Replacements in a minibinder against a streptococcal DUF4393 protein

The target was a DUF4393 domain-containing protein from Streptococcus.

Target sequence: MEIDDLKLMTEVTKEVASEAYKDGLKPTIQETGKLLGRIPRTINSLFSPIDIWITKREYKVEEVKAVLAKKLGDISEEKLTIPEPYIAVPALEAISYSMDNEQLKNMYANLLARAMLKSEQSKVHPSFVEIIKQLSPNDALLFKEIMEREASPIIHLSVVQDIGNNEYHYNLNWKDNYNESNVSLSNLQRLGLIEIPNNKKAYSPDDVYNIVRESKGYKEVYRELKEKYPQNDIHEDKSFVNTNALSRSFYEVCLDDDIRYY

Starting binder sequence: MRLRVSGNSRFRLRFRFRRRRGRRFSPADERVLELLARALDAHGGLDAEVLLVPNADGRMYPMLVVPAADPEQVRKAEAIIRLYAELAR

Computed backbone of the complex, before any changes:
Amino acid sequence: MEIDDLKLMTEVTKEVASEAYKDGLKPTIQETGKLLGRIPRTINSLFSPIDIWITKREYKVEEVKAVLAKKLGDISEEKLTIPEPYIAVPALEAISYSMDNEQLKNMYANLLARAMLKSEQSKVHPSFVEIIKQLSPNDALLFKEIMEREASPIIHLSVVQDIGNNEYHYNLNWKDNYNESNVSLSNLQRLGLIEIPNNKKAYSPDDVYNIVRESKGYKEVYRELKEKYPQNDIHEDKSFVNTNALSRSFYEVCLDDDIRYY
Amino acid sequence: MRLRVSGNSRFRLRFRFRRRRGRRFSPADERVLELLARALDAHGGLDAEVLLVPNADGRMYPMLVVPAADPEQVRKAEAIIRLYAELAR
Repeated sequence: MEIDDLKLMTEVTKEVASEAYKDGLKPTIQETGKLLGRIPRTINSLFSPIDIWITKREYKVEEVKAVLAKKLGDISEEKLTIPEPYIAVPALEAISYSMDNEQLKNMYANLLARAMLKSEQSKVHPSFVEIIKQLSPNDALLFKEIMEREASPIIHLSVVQDIGNNEYHYNLNWKDNYNESNVSLSNLQRLGLIEIPNNKKAYSPDDVYNIVRESKGYKEVYRELKEKYPQNDIHEDKSFVNTNALSRSFYEVCLDDDIRYY
Repeated sequence: MRLRVSGNSRFRLRFRFRRRRGRRFSPADERVLELLARALDAHGGLDAEVLLVPNADGRMYPMLVVPAADPEQVRKAEAIIRLYAELAR
């Protein structure tokens, strides 16, 4: 590590340490010592700018180092790099406020691990920390499911009447808790991580949509529509969850637990 | 990823595949694409995005995605999927 690199890590340490003191976060000596005993030298050397390790004295940073050591394993030092400050500073700060949730912590750790790999660091977009900050754990899990499928079928249900009000239920999906999953899909769409398009139609053998029809959420809505509108047809409008370059990159950096490098 | 698609040179398929991380195309996946290519050829091709969808039984199925504003492509996509389903039986 060069002098300029140590200076940059020093600035990251000072910023994170100041934030931690404002929040009153102080690790116990016992917890810090336990984490230090499990961190490989290669991970410590990347965080070993004296100011980061010594001046922080915050067990949360040591916990992050321990998670990173586990994710990176016995990686060769020549494949590691100091993460860019415009990535590392926001990520460390966000972790300090989010340590209560293992899923979110894991996503920040995946992001940092890739930022520390020479072959992967260019894939880490600065917006990813802000995206994680706007995800619930359920949102993150649903997004992971979407990205690990080839396609995610969606059904919109409607009743259209000649006289009277129409009723529409959008984004019925394979999850049993429709109210929860619909909010998650809406948030993921707002963030630009998915699209359920209006301008495209999707065609597949009809039984592909059975995973939606078999869900508790779909059955509940369908049953309620049949009770409300016993003389009307219930119409299915078939759609899908589309993904994009941002969603693929965000998944690969933050959600894919299989850390690969070259 | 290399996919073998039988088709007339006058019809070009545009495939957009989300490859699963660490998953190879199996012989079953190639069968799906082969049958889809035959159905596409029978209808003169289609300007469509193609996705593979896992069903509850674990088998992969094609999904054709076409512009909603193009009624001819919509009608062709429906016909092509029907033919695919017949060929896959």

All structures and binding effects described here were computed, and none was measured.

In comparison to the starting design, the binder carrying V74→N showed a predicted gain in affinity for the target. In the binder's third helix, valine had rested against target K201 and Y203. Asparagine gave up K201 but stayed against Y203 and hydrogen-bonded to it, suggesting that a small polar group suited this edge of the tyrosine. Binder R20 also reached target E148. The replacement was kept.

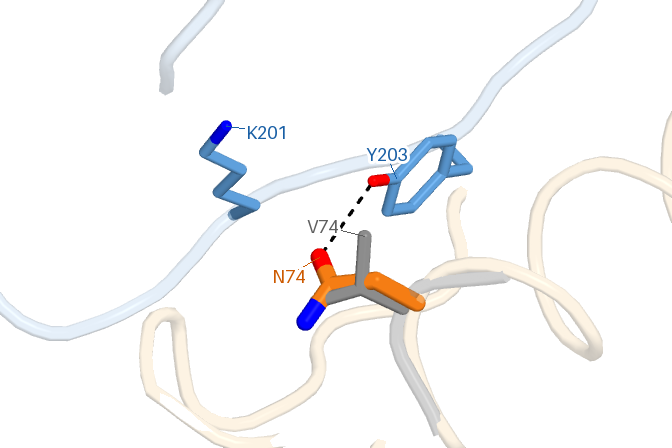
Binder V74→N beside target K201 and Y203, with the old side chain gray, the new one orange and target residues blue. The close-ups each come from a single predicted structure, whose polar contacts are dashed; some don't hold up in repeat predictions, and the text doesn't count them.

Round 2 tested V65→I + A68→E, which was predicted to be indistinguishable from the best design so far. On the binder's second strand, isoleucine added target A202 to valine's contacts with K200 and F240. In the following loop, glutamate preserved the backbone hydrogen bond to target N199 and touched K201, but formed no salt bridge. Neither replacement was kept.

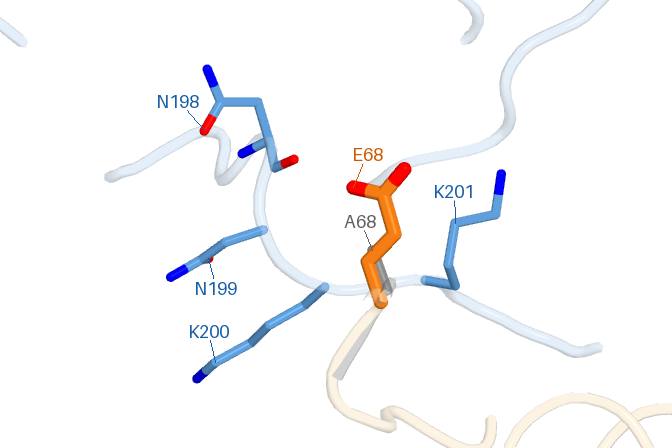
Binder A68→E with target N198, N199, K200 and K201.

The predicted outcome for Y61→Q in round 3, against the best design so far, was a gain. Glutamine, on the second strand, retained the tyrosine's contacts with target P205 and V208. Binder N55 gained a hydrogen bond to target D207, and binder P62 settled against P205. The slimmer side chain may have let its neighbours approach more closely. It was carried forward.

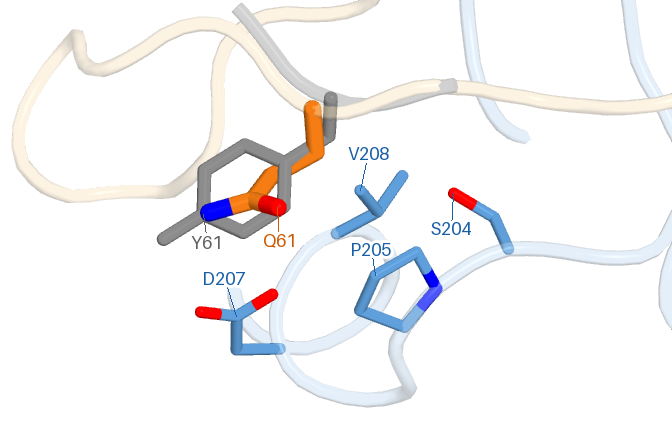
Binder Y61→Q with target S204, P205, D207 and V208.

In round 4, the binder carrying R2→L + L52→I showed no change in predicted affinity relative to the best design so far. Position 2, in a loop, had no lasting target contact as either residue. On the first strand, L52 had only grazed target R149, E150 and A151, so little was lost when isoleucine withdrew from them. The pair was dropped.

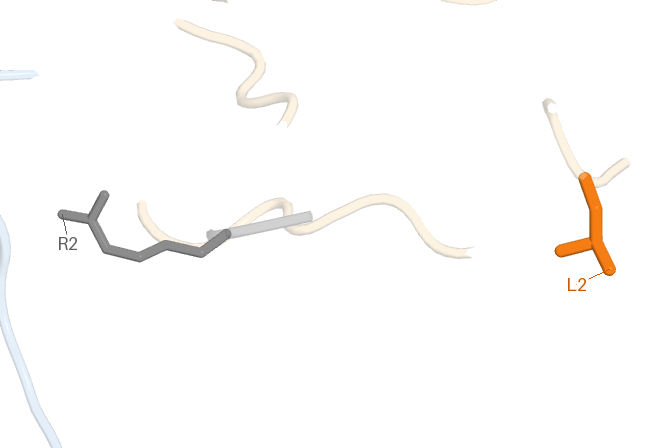
Binder R2→L, with the old binder laid onto the new pose and no target residue near enough to draw.

Round 5 introduced A77→W, predicted to bind far more loosely than the best design so far. Alanine in the third helix had lain directly against target Y203, and with tryptophan the complex could not be modelled reliably. The space probably could not hold a large ring, and alanine stayed.

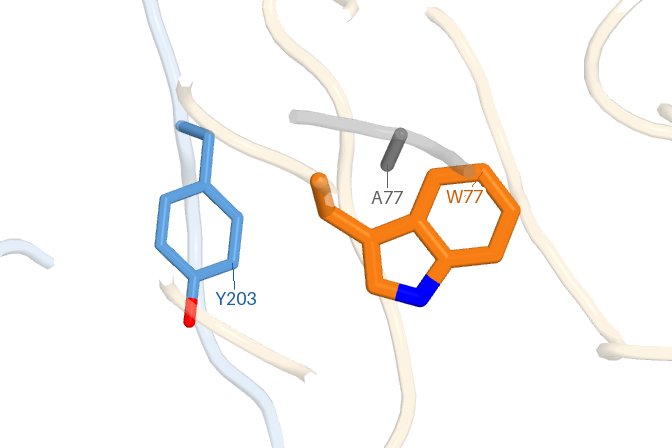
Binder A77→W beside target Y203.

For F17→E + M60→R in round 6, the computed outcome against the best design so far was a large loss. F17 in the first helix had brushed target E150, while M60 on the second strand had no persistent contact. The variant had no dependable binding pose and was discarded. A glutamate near E150 might have been repelled, but the two replacements were not separated in this round.

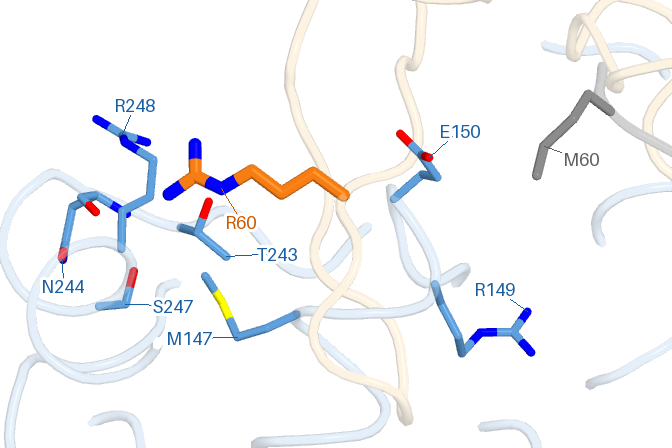
Binder M60→R laid onto the earlier design's pose, with target M147, R149, E150, T243, N244, S247 and R248.

In round 7, the binder carrying L52→Y showed a large predicted loss of affinity compared with the best design so far. No reliable pose emerged, which leucine's faint target contacts did not explain. Since isoleucine had been tolerated, the aromatic ring may have disturbed the binder's own packing. Leucine was retained.

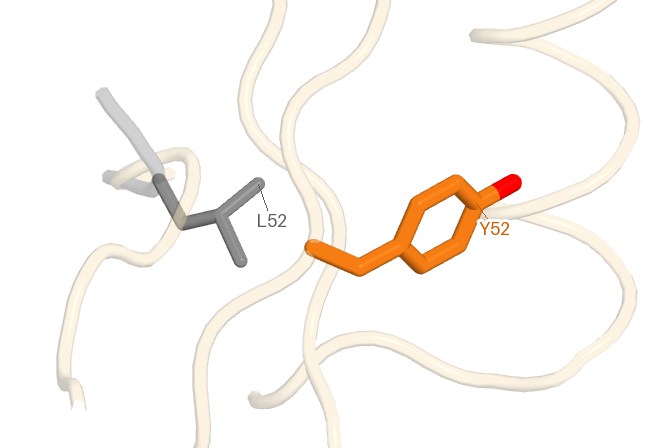
Binder L52→Y laid onto the earlier design's pose, with no target residue near enough to draw.

Round 8 combined F17→Y + L51→Y, predicted to bind more tightly than the best design so far. Y17 lay against target E150 and hydrogen-bonded to it. On the first strand, Y51 preserved leucine's contacts with target A151 and F240, reached E150 and hydrogen-bonded to N242. Target E150 also gained a salt bridge from binder R21 and a hydrogen bond from the backbone of binder L52. Tyrosine, with its ring and hydroxyl, appeared to suit this partly polar surface, though neither replacement could be credited alone. Both were kept.

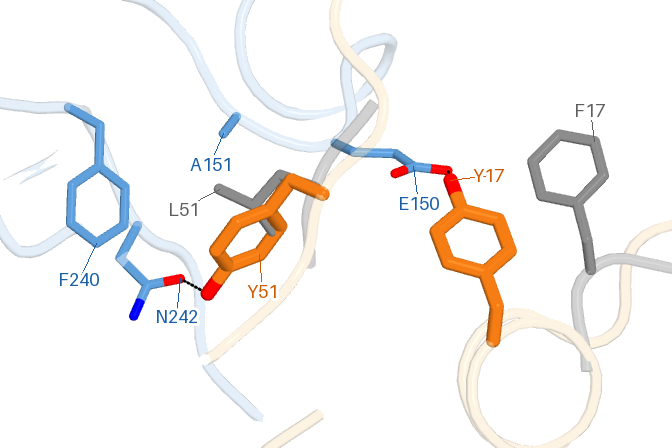
Binder L51→Y + F17→Y with target E150, A151, F240 and N242.

The modelled outcome for P62→L in round 9, against the best design so far, was a loss. This second-strand proline had touched target P205 and made a backbone hydrogen bond to S204, whereas leucine only skimmed that segment. Binder Y17 lost its hydrogen bond and R21 its salt bridge to target E150, although binder R18 gained a backbone bond there. Proline's rigidity probably held the strand in position, and it was retained.

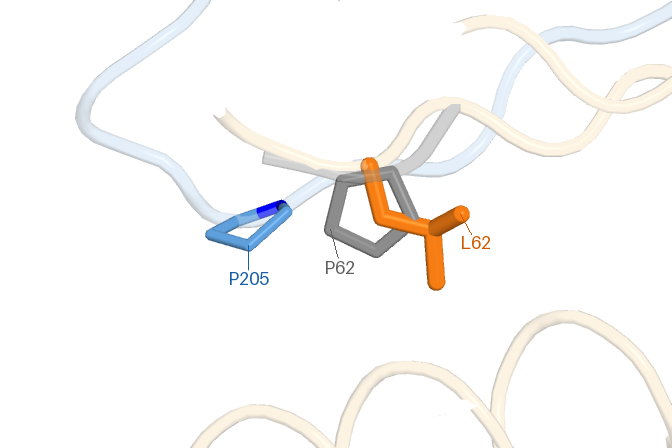
Binder P62→L beside target P205.

In round 10, the binder carrying M60→R alone showed no change in predicted affinity from the best design so far. Where methionine had made no lasting contact, arginine formed a salt bridge with target E150, but the bonds from binder Y17 and R21 to that residue disappeared. One partner seemed to have displaced the others, and the replacement was not kept. Its neutrality pointed to F17→E as the likelier cause in round 6, although the background had since changed.

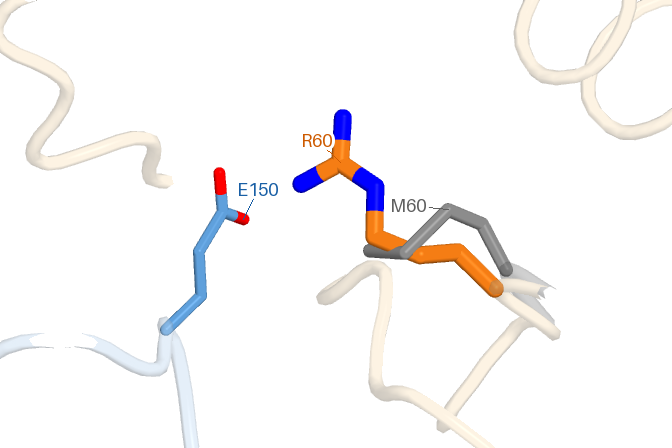
Binder M60→R beside target E150.

Round 11 tested E49→R + L52→K, predicted to be far looser than the best design so far. On the first strand, E49 had formed a salt bridge with target K200, and the L52 backbone had bonded to E150. The variant could not be placed with confidence and was dropped. Arginine facing a lysine was one plausible cause, and a charge in place of leucine was another.

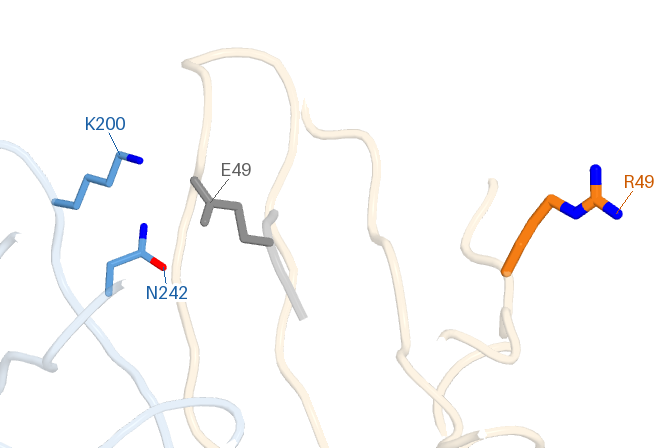
Binder E49→R laid onto the earlier design's pose, with target K200 and N242.

For A69→D in round 12, the predicted outcome against the best design so far was a wash. This loop position had no sustained target contact before or after, so the added charge apparently found no partner. Alanine stayed.

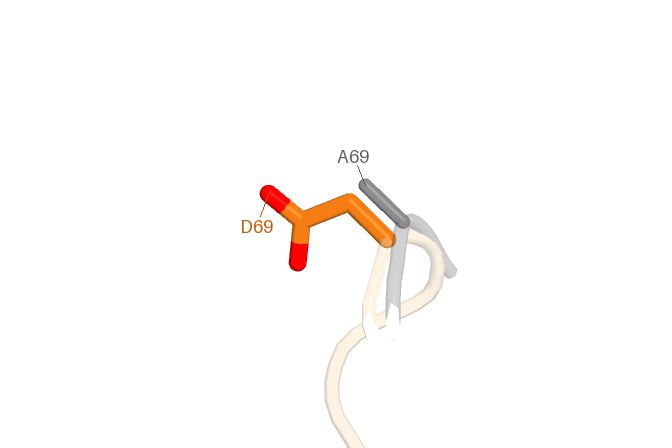
Binder A69→D, with no target residue near enough to draw.

In round 13, the binder carrying E49→A + L52→D showed a large loss of computed affinity relative to the best design so far. It gave no trustworthy pose and was discarded. Alanine could not form the salt bridge to target K200, and aspartate put a charge at a position that had tolerated only aliphatic residues. Either could have been responsible.

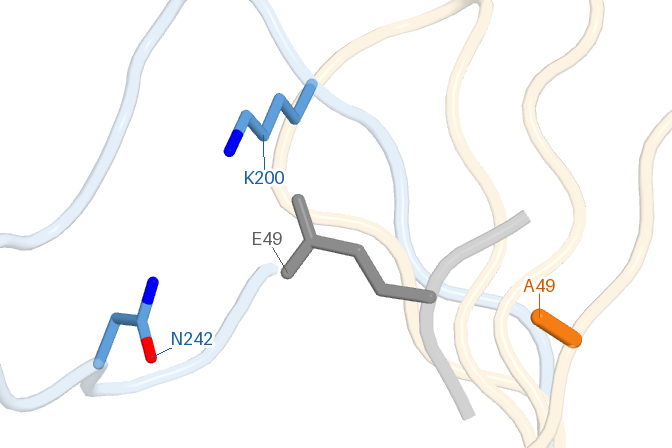
Binder E49→A laid onto the earlier design's pose, with target K200 and N242.

Round 14 paired P62→M + P67→F, predicted to be much looser than the best design so far. Both prolines lay on the second strand, P62 bonding through its backbone to target S204 and P67 lightly touching N199 and K200. No reliable complex was obtained, and both were retained. The result agreed with a need for proline at 62, but the share due to position 67 was unknown.

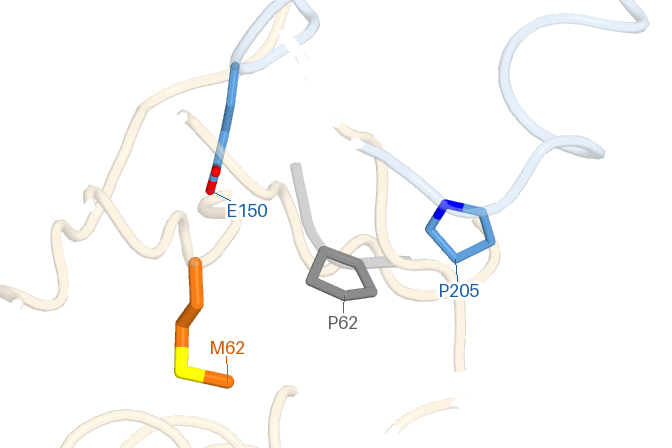
Binder P62→M laid onto the earlier design's pose, with target E150 and P205.

The predicted outcome for N74→L + I81→V in round 15, against the best design so far, was a large loss. In the third helix, leucine touched target K201 and Y203, as the original valine had, but lacked the hydrogen bond to Y203. V81 still met target Y203, S204 and P205, perhaps less snugly than isoleucine. Binder Y17 lost its hydrogen bond to target E150, and binder R21 switched from E150 to D256. These changes did not fully explain the size of the loss, and neither replacement was isolated or kept.

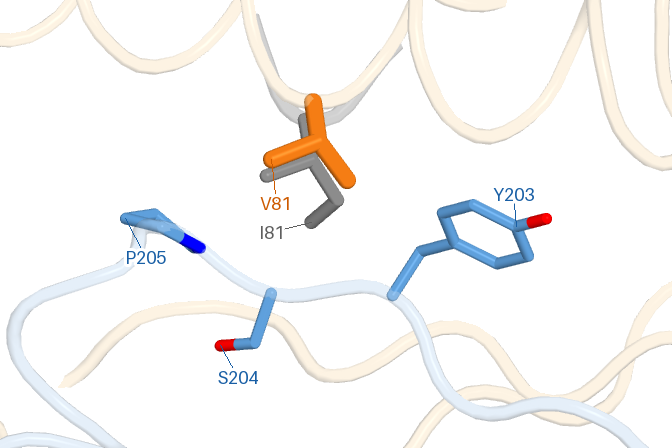
Binder I81→V with target Y203, S204 and P205.

In round 16, the binder carrying Y51→G showed a large predicted loss of affinity compared with the best design so far. Glycine removed the side chain that had spanned target E150, A151, F240 and N242, and no credible pose remained. Lost packing and a more flexible strand probably both contributed. Tyrosine stayed.

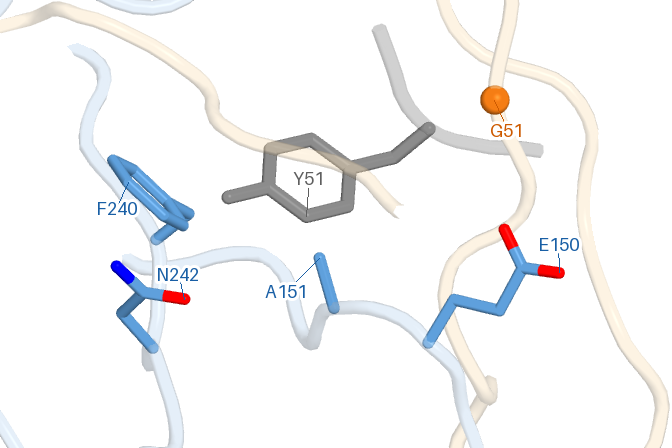
Binder Y51→G laid onto the earlier design's pose, with target E150, A151, F240 and N242.

The best design overall came from round 8 and carried F17→Y + L51→Y + Y61→Q + V74→N. It was predicted to bind far better than the starting design, with a confidently modelled interface.

Final binder sequence: MRLRVSGNSRFRLRFRYRRRRGRRFSPADERVLELLARALDAHGGLDAEVYLVPNADGRMQPMLVVPAADPEQNRKAEAIIRLYAELAR

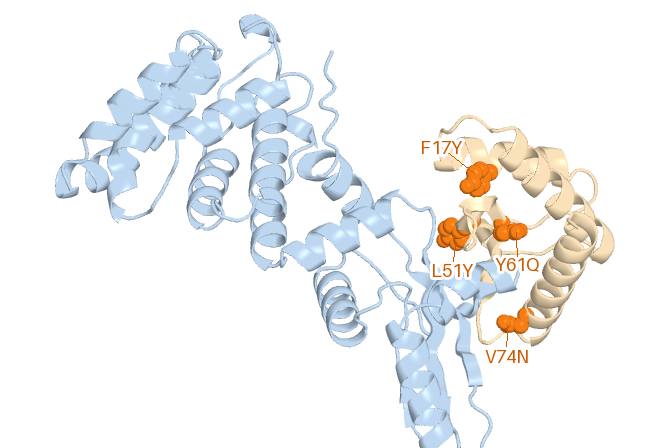
The whole final complex, with the target pale blue, the binder pale orange and side chains that differ from the start as orange spheres.

The predictions favored a binder whose second strand paired with the target's backbone, through L64, V66 and A68 bonding to target Y203, K201 and N199. Nonpolar binder M63 and V65 covered target A202 and F240, and proline was preferred at binder position 62. Around target Y203 and P205, the favored helix offered a small residue at 77, a hydrogen-bonding asparagine at 74, and packing from E78, I81 and Y84.

Around this core, the predictions favored complementary polar groups: binder Y51 against target F240 and N242, binder Y17, R21 and R23 around target E150, binder E49 opposite target K200, and binder N55 and Q61 beside target D207. They disfavored a bulky ring at binder position 77, glycine at 51, tyrosine at 52 and loss of the proline at 62. On the weaker evidence of paired replacements, they also argued against an acid at 17, a charge at 52 and removal of the acid at 49.